Substitutions in a minibinder against a Methylobacterium DUF6894 protein

The target is a DUF6894 domain-containing protein from Methylobacterium.

Target sequence: MRLMARYFFDVHDSQVTTLDEYGAECADRAAVADEALRVLCEIAGDWPQRHLHHGLRVTVRDGSGHIVHAASIQLSAQWLDEDRPATTPSTRTSGIAA

Starting minibinder: PSAEEIVKEIVKKLVKALKEAFEKGLSTEEVKEILLKVVEEMLNEIDDETKKGIKRFLELFKKSLEKIMNYVNERSIVKAEYLLYMLALR

Nothing here comes from a binding experiment; every structure and effect is a prediction.

The first round makes L60S in the binder's third helix, where leucine rests against target W47. Predicted affinity decreases, and the starting sequence remains the working design. The variant cannot be placed reliably on the target. A small polar serine probably covers the tryptophan ring poorly, and may also weaken the helix.

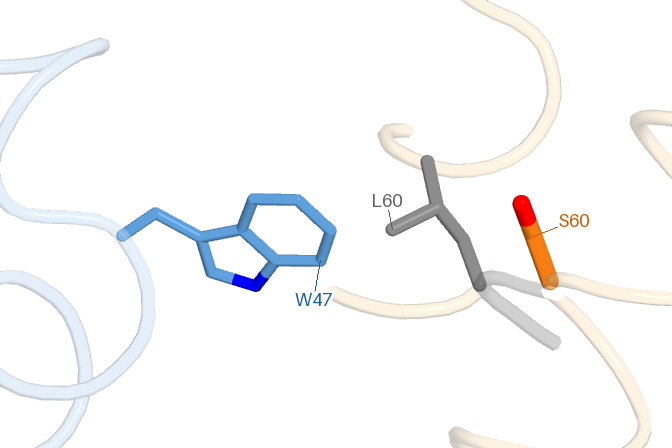
L60S beside target W47, with the old side chain gray, the new one orange and target residues blue. Dashes in these pictures mark polar contacts in a single prediction; the description keeps to bonds found in a majority of the models.

Next come Y71P and Y85K. Y71, in helix 3, hydrogen bonds to target D46, and Y85, in helix 4, lies against target V16. Predicted affinity increases, making this the working design. K85 still packs on V16, while P71 has no lasting contact and binder K67 loses its salt bridge to D46. Binder K19 and E23 gain contacts with target Y22. Lysine may suit this acidic target, but the round cannot separate the two substitutions.

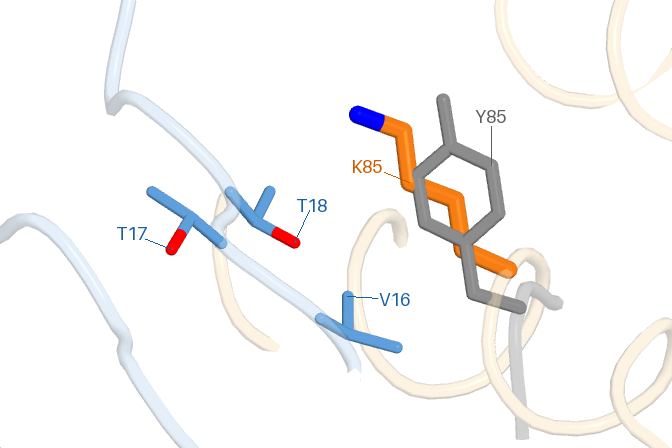
Y85K with target V16, T17 and T18.

K19E and L87Y follow. K19, in helix 1, forms a salt bridge with target E21 and contacts Y22; L87, in helix 4, began against target W47. There is a large decrease in predicted affinity, with no dependable binding pose, and both are discarded. Glutamate facing glutamate is a plausible cause, although the bulkier tyrosine could contribute.

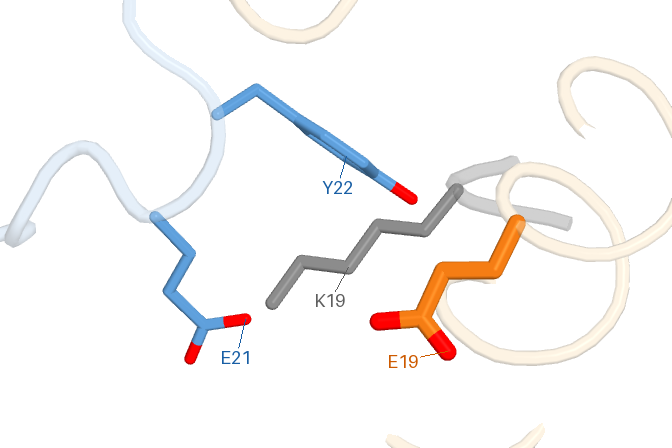
K19E overlaid on the earlier pose, near target E21 and Y22.

The next round combines E20D, N73M and L89Y. Binder E20 only grazes target Y22, N73 has no regular partner, and L89, in the terminal loop, leans on target Q15 and V16. Predicted affinity decreases sharply, so none is kept. The pose becomes uncertain. Tyrosine might crowd the target loop, but the responsible substitution cannot be identified.

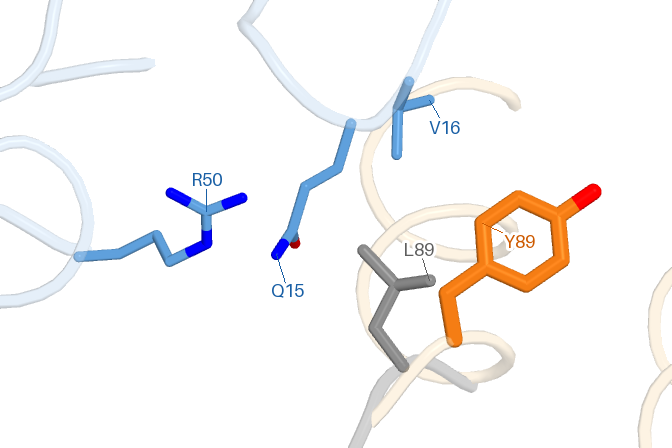
L89Y with target Q15, V16 and R50.

I77H changes a helix 4 isoleucine that packs against target Y22. The result is a decrease in predicted affinity, and isoleucine stays. Histidine still touches Y22 and adds a hydrogen bond to target D20, but binder K19 and E23 each lose an interaction with Y22. The new bond apparently does not repay the disturbance around that ring.

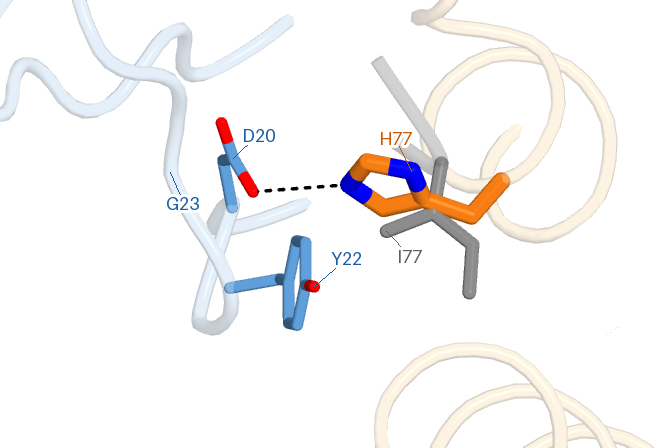
I77H among target D20, Y22 and G23.

E23K, S76F and K85Q are tried together. E23, in helix 1, packs on and hydrogen bonds to target Y22, the loop residue S76 has no consistent contact, and K85 lies on target V16. Predicted affinity decreases and the set is dropped. K23 keeps the packing without the hydrogen bond, F76 finds no partner, and Q85 trades V16 for a hydrogen bond to target T18. Either lost interaction could matter.

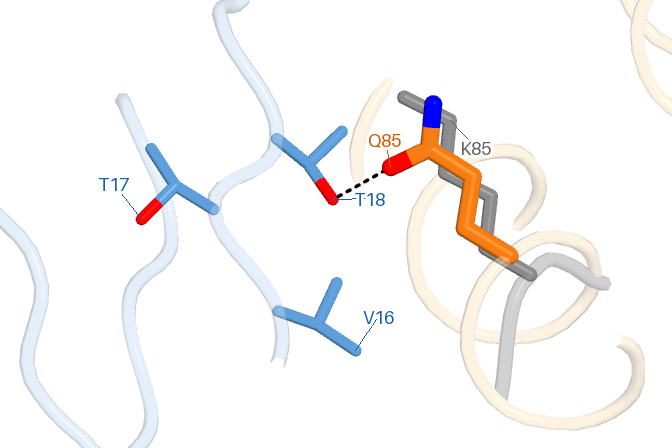
K85Q beside target V16, T17 and T18.

K19Y replaces the lysine that pairs with target E21 and meets Y22 through packing and a backbone hydrogen bond. With it, predicted affinity decreases, so lysine is retained. Tyrosine preserves only the packing, and binder E23 loses its hydrogen bond to Y22 too. This suggests that the positive charge matters, consistent with the earlier K19E variant.

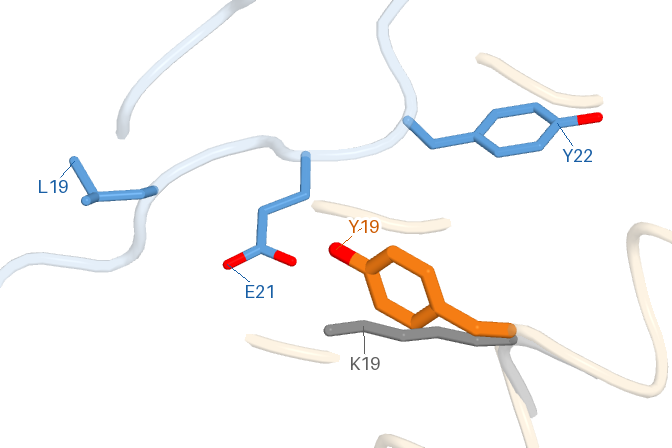
K19Y near target L19, E21 and Y22.

Then come S76T, K79A and L83F. S76 is free of regular contacts. In helix 4, K79 lies along target E42 and I43 and forms a salt bridge with D46, which L83 just brushes. Predicted affinity decreases, and the working design stands. No trustworthy pose emerges. Alanine supplies neither lysine's charge nor its long hydrocarbon stem, a likely cost, though the other substitutions may share the blame.

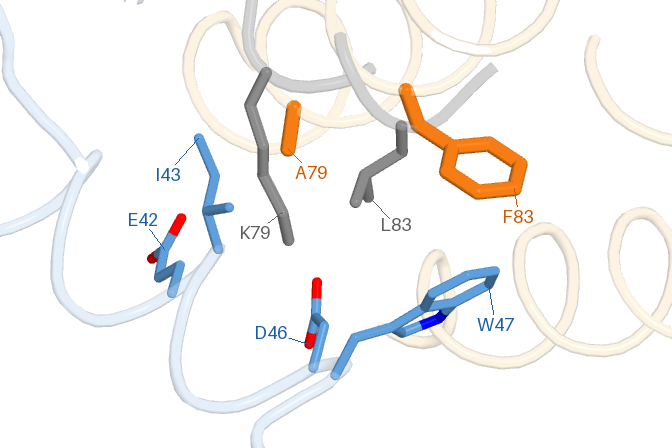
K79A and L83F overlaid on the earlier pose, with target E42, I43, D46 and W47.

K67R is paired with Y82M. K67, in helix 3, touches target D46 and hydrogen bonds to its backbone. Y82, in helix 4, nestles among target V11, D13, V16, I43 and L56, hydrogen bonding to D13 and H51. The pair decreases predicted affinity and is set aside. The binder's placement is unclear, perhaps because methionine cannot reproduce tyrosine's ring and hydroxyl.

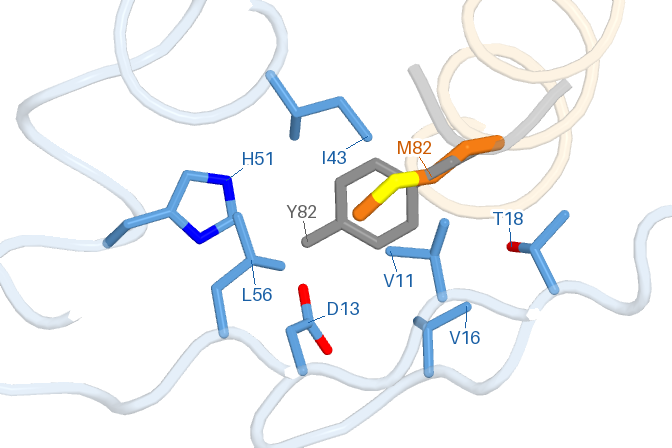
Y82M surrounded by target V11, D13, V16, T18, I43, H51 and L56.

E23L and I77Y both alter residues touching target Y22, with E23 also providing a hydrogen bond. Again predicted affinity decreases, and neither is adopted. Both replacements pack on Y22, but the hydrogen bond disappears, as do the packing of binder K19 on Y22 and the salt bridge from binder R75 to target E35. More nonpolar bulk here may shift the binder unfavorably.

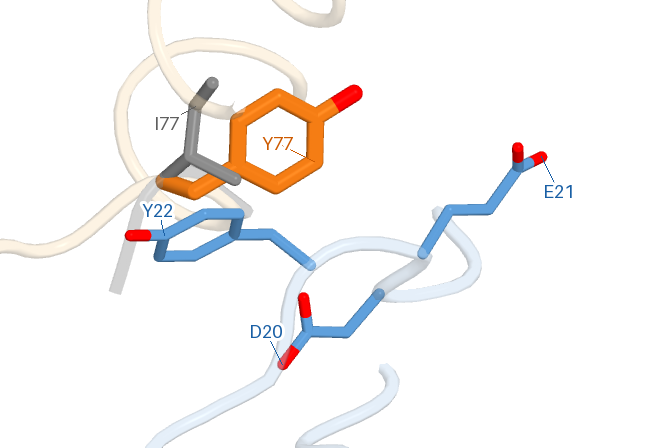
I77Y next to target D20, E21 and Y22.

The following round makes K85L, M86T and L89F. K85 contacts target V16, M86 in helix 4 covers target W47 and R50, and L89 contacts target Q15 and V16. A decrease in predicted affinity leaves the working design unchanged. L85 and F89 still reach V16, but F89 misses Q15 and T86 keeps only R50. Binder R90 now touches W47, though this may not replace methionine's coverage. The individual effects remain unresolved.

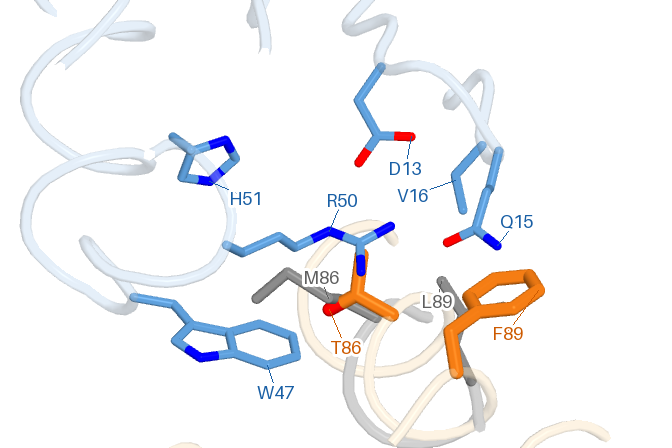
M86T and L89F with target D13, Q15, V16, W47, R50 and H51.

L89T, on its own, changes the leucine against target Q15 and V16. Predicted affinity increases, and the substitution joins the working design. Threonine keeps Q15, gives up V16 and hydrogen bonds to target R50; elsewhere, binder E74 pairs with target R6. A small hydroxyl-bearing side chain seems to suit this polar edge better than leucine or the aromatics tried earlier.

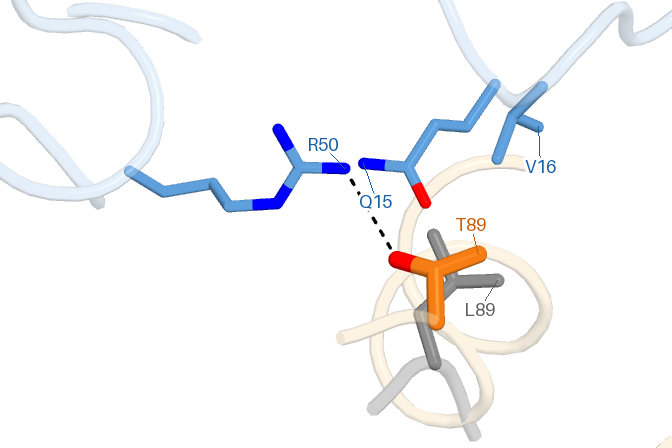
L89T beside target Q15, V16 and R50.

P71Y returns tyrosine to helix 3, replacing a proline with no stable target contact. This increases predicted affinity and is carried forward. Y71 packs on and hydrogen bonds to target D46, while binder K79 loses its D46 salt bridge and reaches target V39. The E74 pairing with R6 also goes. Tyrosine probably helps through both its contacts and a more regular helix, which suggests that Y85K drove the earlier gain.

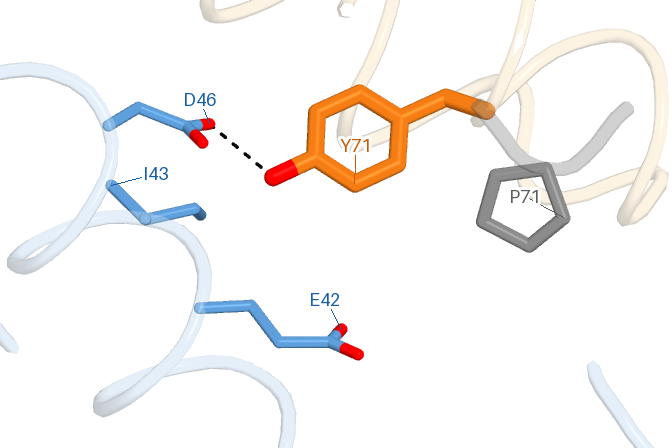
P71Y near target E42, I43 and D46.

Y71F, K79E and E81L come next. Y71 bonds to target D46, K79 packs on target V39 and I43 while pairing with E42, and E81 in helix 4 touches target T18. Predicted affinity decreases steeply, and all are rejected. The model finds no convincing pose. Placing glutamate near E42 and D46 is the obvious suspect, but losing the tyrosine hydroxyl or changing E81 could add to it.

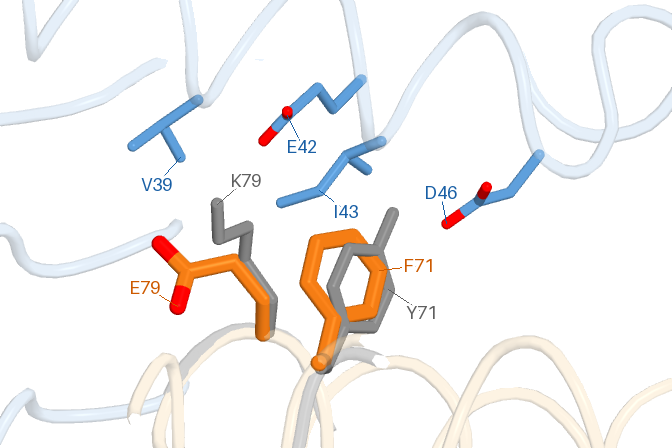
K79E and Y71F overlaid on the earlier pose, with target V39, E42, I43 and D46.

K67R now appears alone. The lysine engages target D46 through packing, a salt bridge and a backbone hydrogen bond. Predicted affinity is essentially unchanged, so K67 stays. Arginine retains just the salt bridge, hinting that charge is the main requirement. It also points to Y82M as the likelier problem in the earlier pair, although the background has since changed.

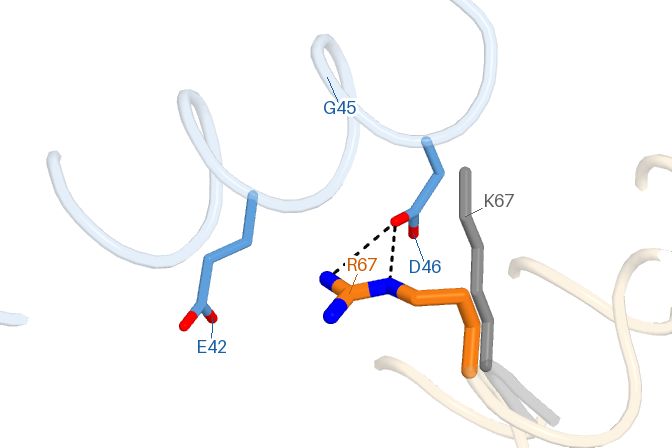
K67R with target E42, G45 and D46.

Y82E replaces the tyrosine that sits among target V11, D13, V16, T18, I43 and H51 and hydrogen bonds to D13. The decrease in predicted affinity is large, and tyrosine remains. Glutamate touches V11 and I43 and hydrogen bonds to T18, but brings its charge close to D13. Repulsion and a poorly filled, partly hydrophobic pocket probably explain the loss.

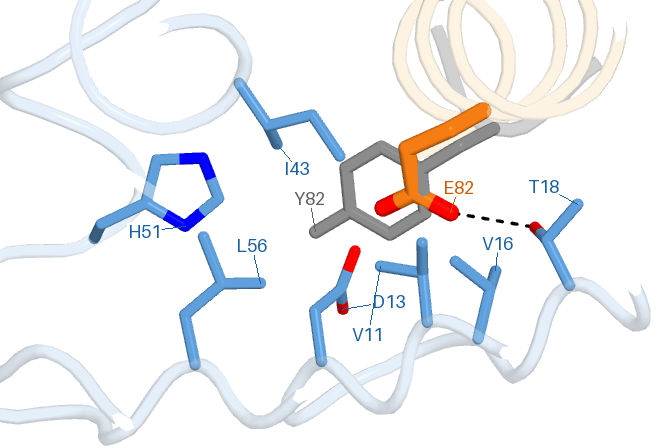
Y82E amid target V11, D13, V16, T18, I43, H51 and L56.

Another round combines E23D, E29K and M86I. E23 packs on and hydrogen bonds to target Y22 but lies near the like-charged E21. E29, in helix 2, has no steady partner, and M86 covers target W47 and R50. Predicted affinity increases, and all three enter the working design. D23 keeps its Y22 interactions without the close approach to E21, I86 keeps W47 and R50, and K29 makes no lasting contact. Reduced repulsion is plausible, but no substitution can be credited individually.

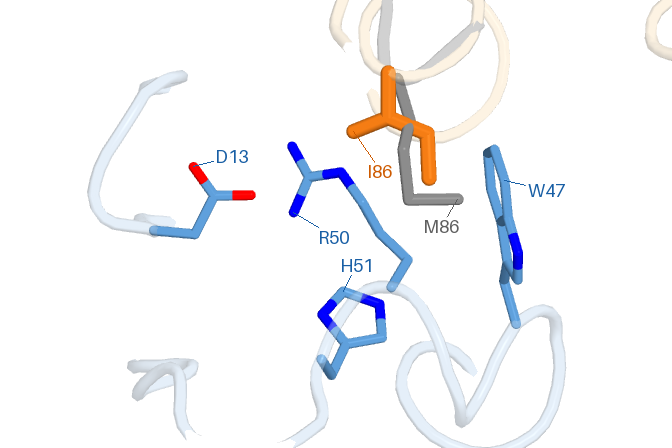
M86I with target D13, W47, R50 and H51.

That design is the best overall, with a confidently modelled interface and a large increase in predicted affinity over the start. It carries E23D, E29K, Y85K, M86I and L89T.

Final minibinder: PSAEEIVKEIVKKLVKALKEAFDKGLSTKEVKEILLKVVEEMLNEIDDETKKGIKRFLELFKKSLEKIMNYVNERSIVKAEYLLKILATR

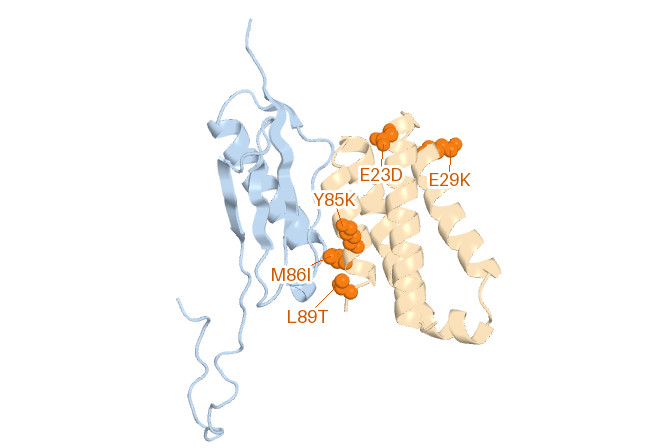
The final complex, with the target pale blue, the binder pale orange and side chains that differ from the start as orange spheres.

The predictions favor a binder with tyrosine at 82, filling the pocket around target V11, V16 and I43 and hydrogen bonding to D13. They favor positive charges facing the target's acids, with binder K19 at E21, K79 at E42 and lysine or arginine at 67 against D46, which binder Y71 also engages. Target W47 appears to want hydrophobic cover from binder positions 60 and 86, and target Y22 suits binder F22 and I77 alongside a hydrogen-bonding residue at 23. Near the binder's C-terminus, the preferred choices are K85 against target V16 and a small polar T89 bonding to target R50.

The same predictions argue against acidic residues at binder positions 19, 79 and 82, serine at 60, proline at 71 and aromatic replacements at 19, 77 and 89. The evidence is firmest where a substitution was tested alone, and weaker at 79 and for aromatics at 89, which only appeared in combinations.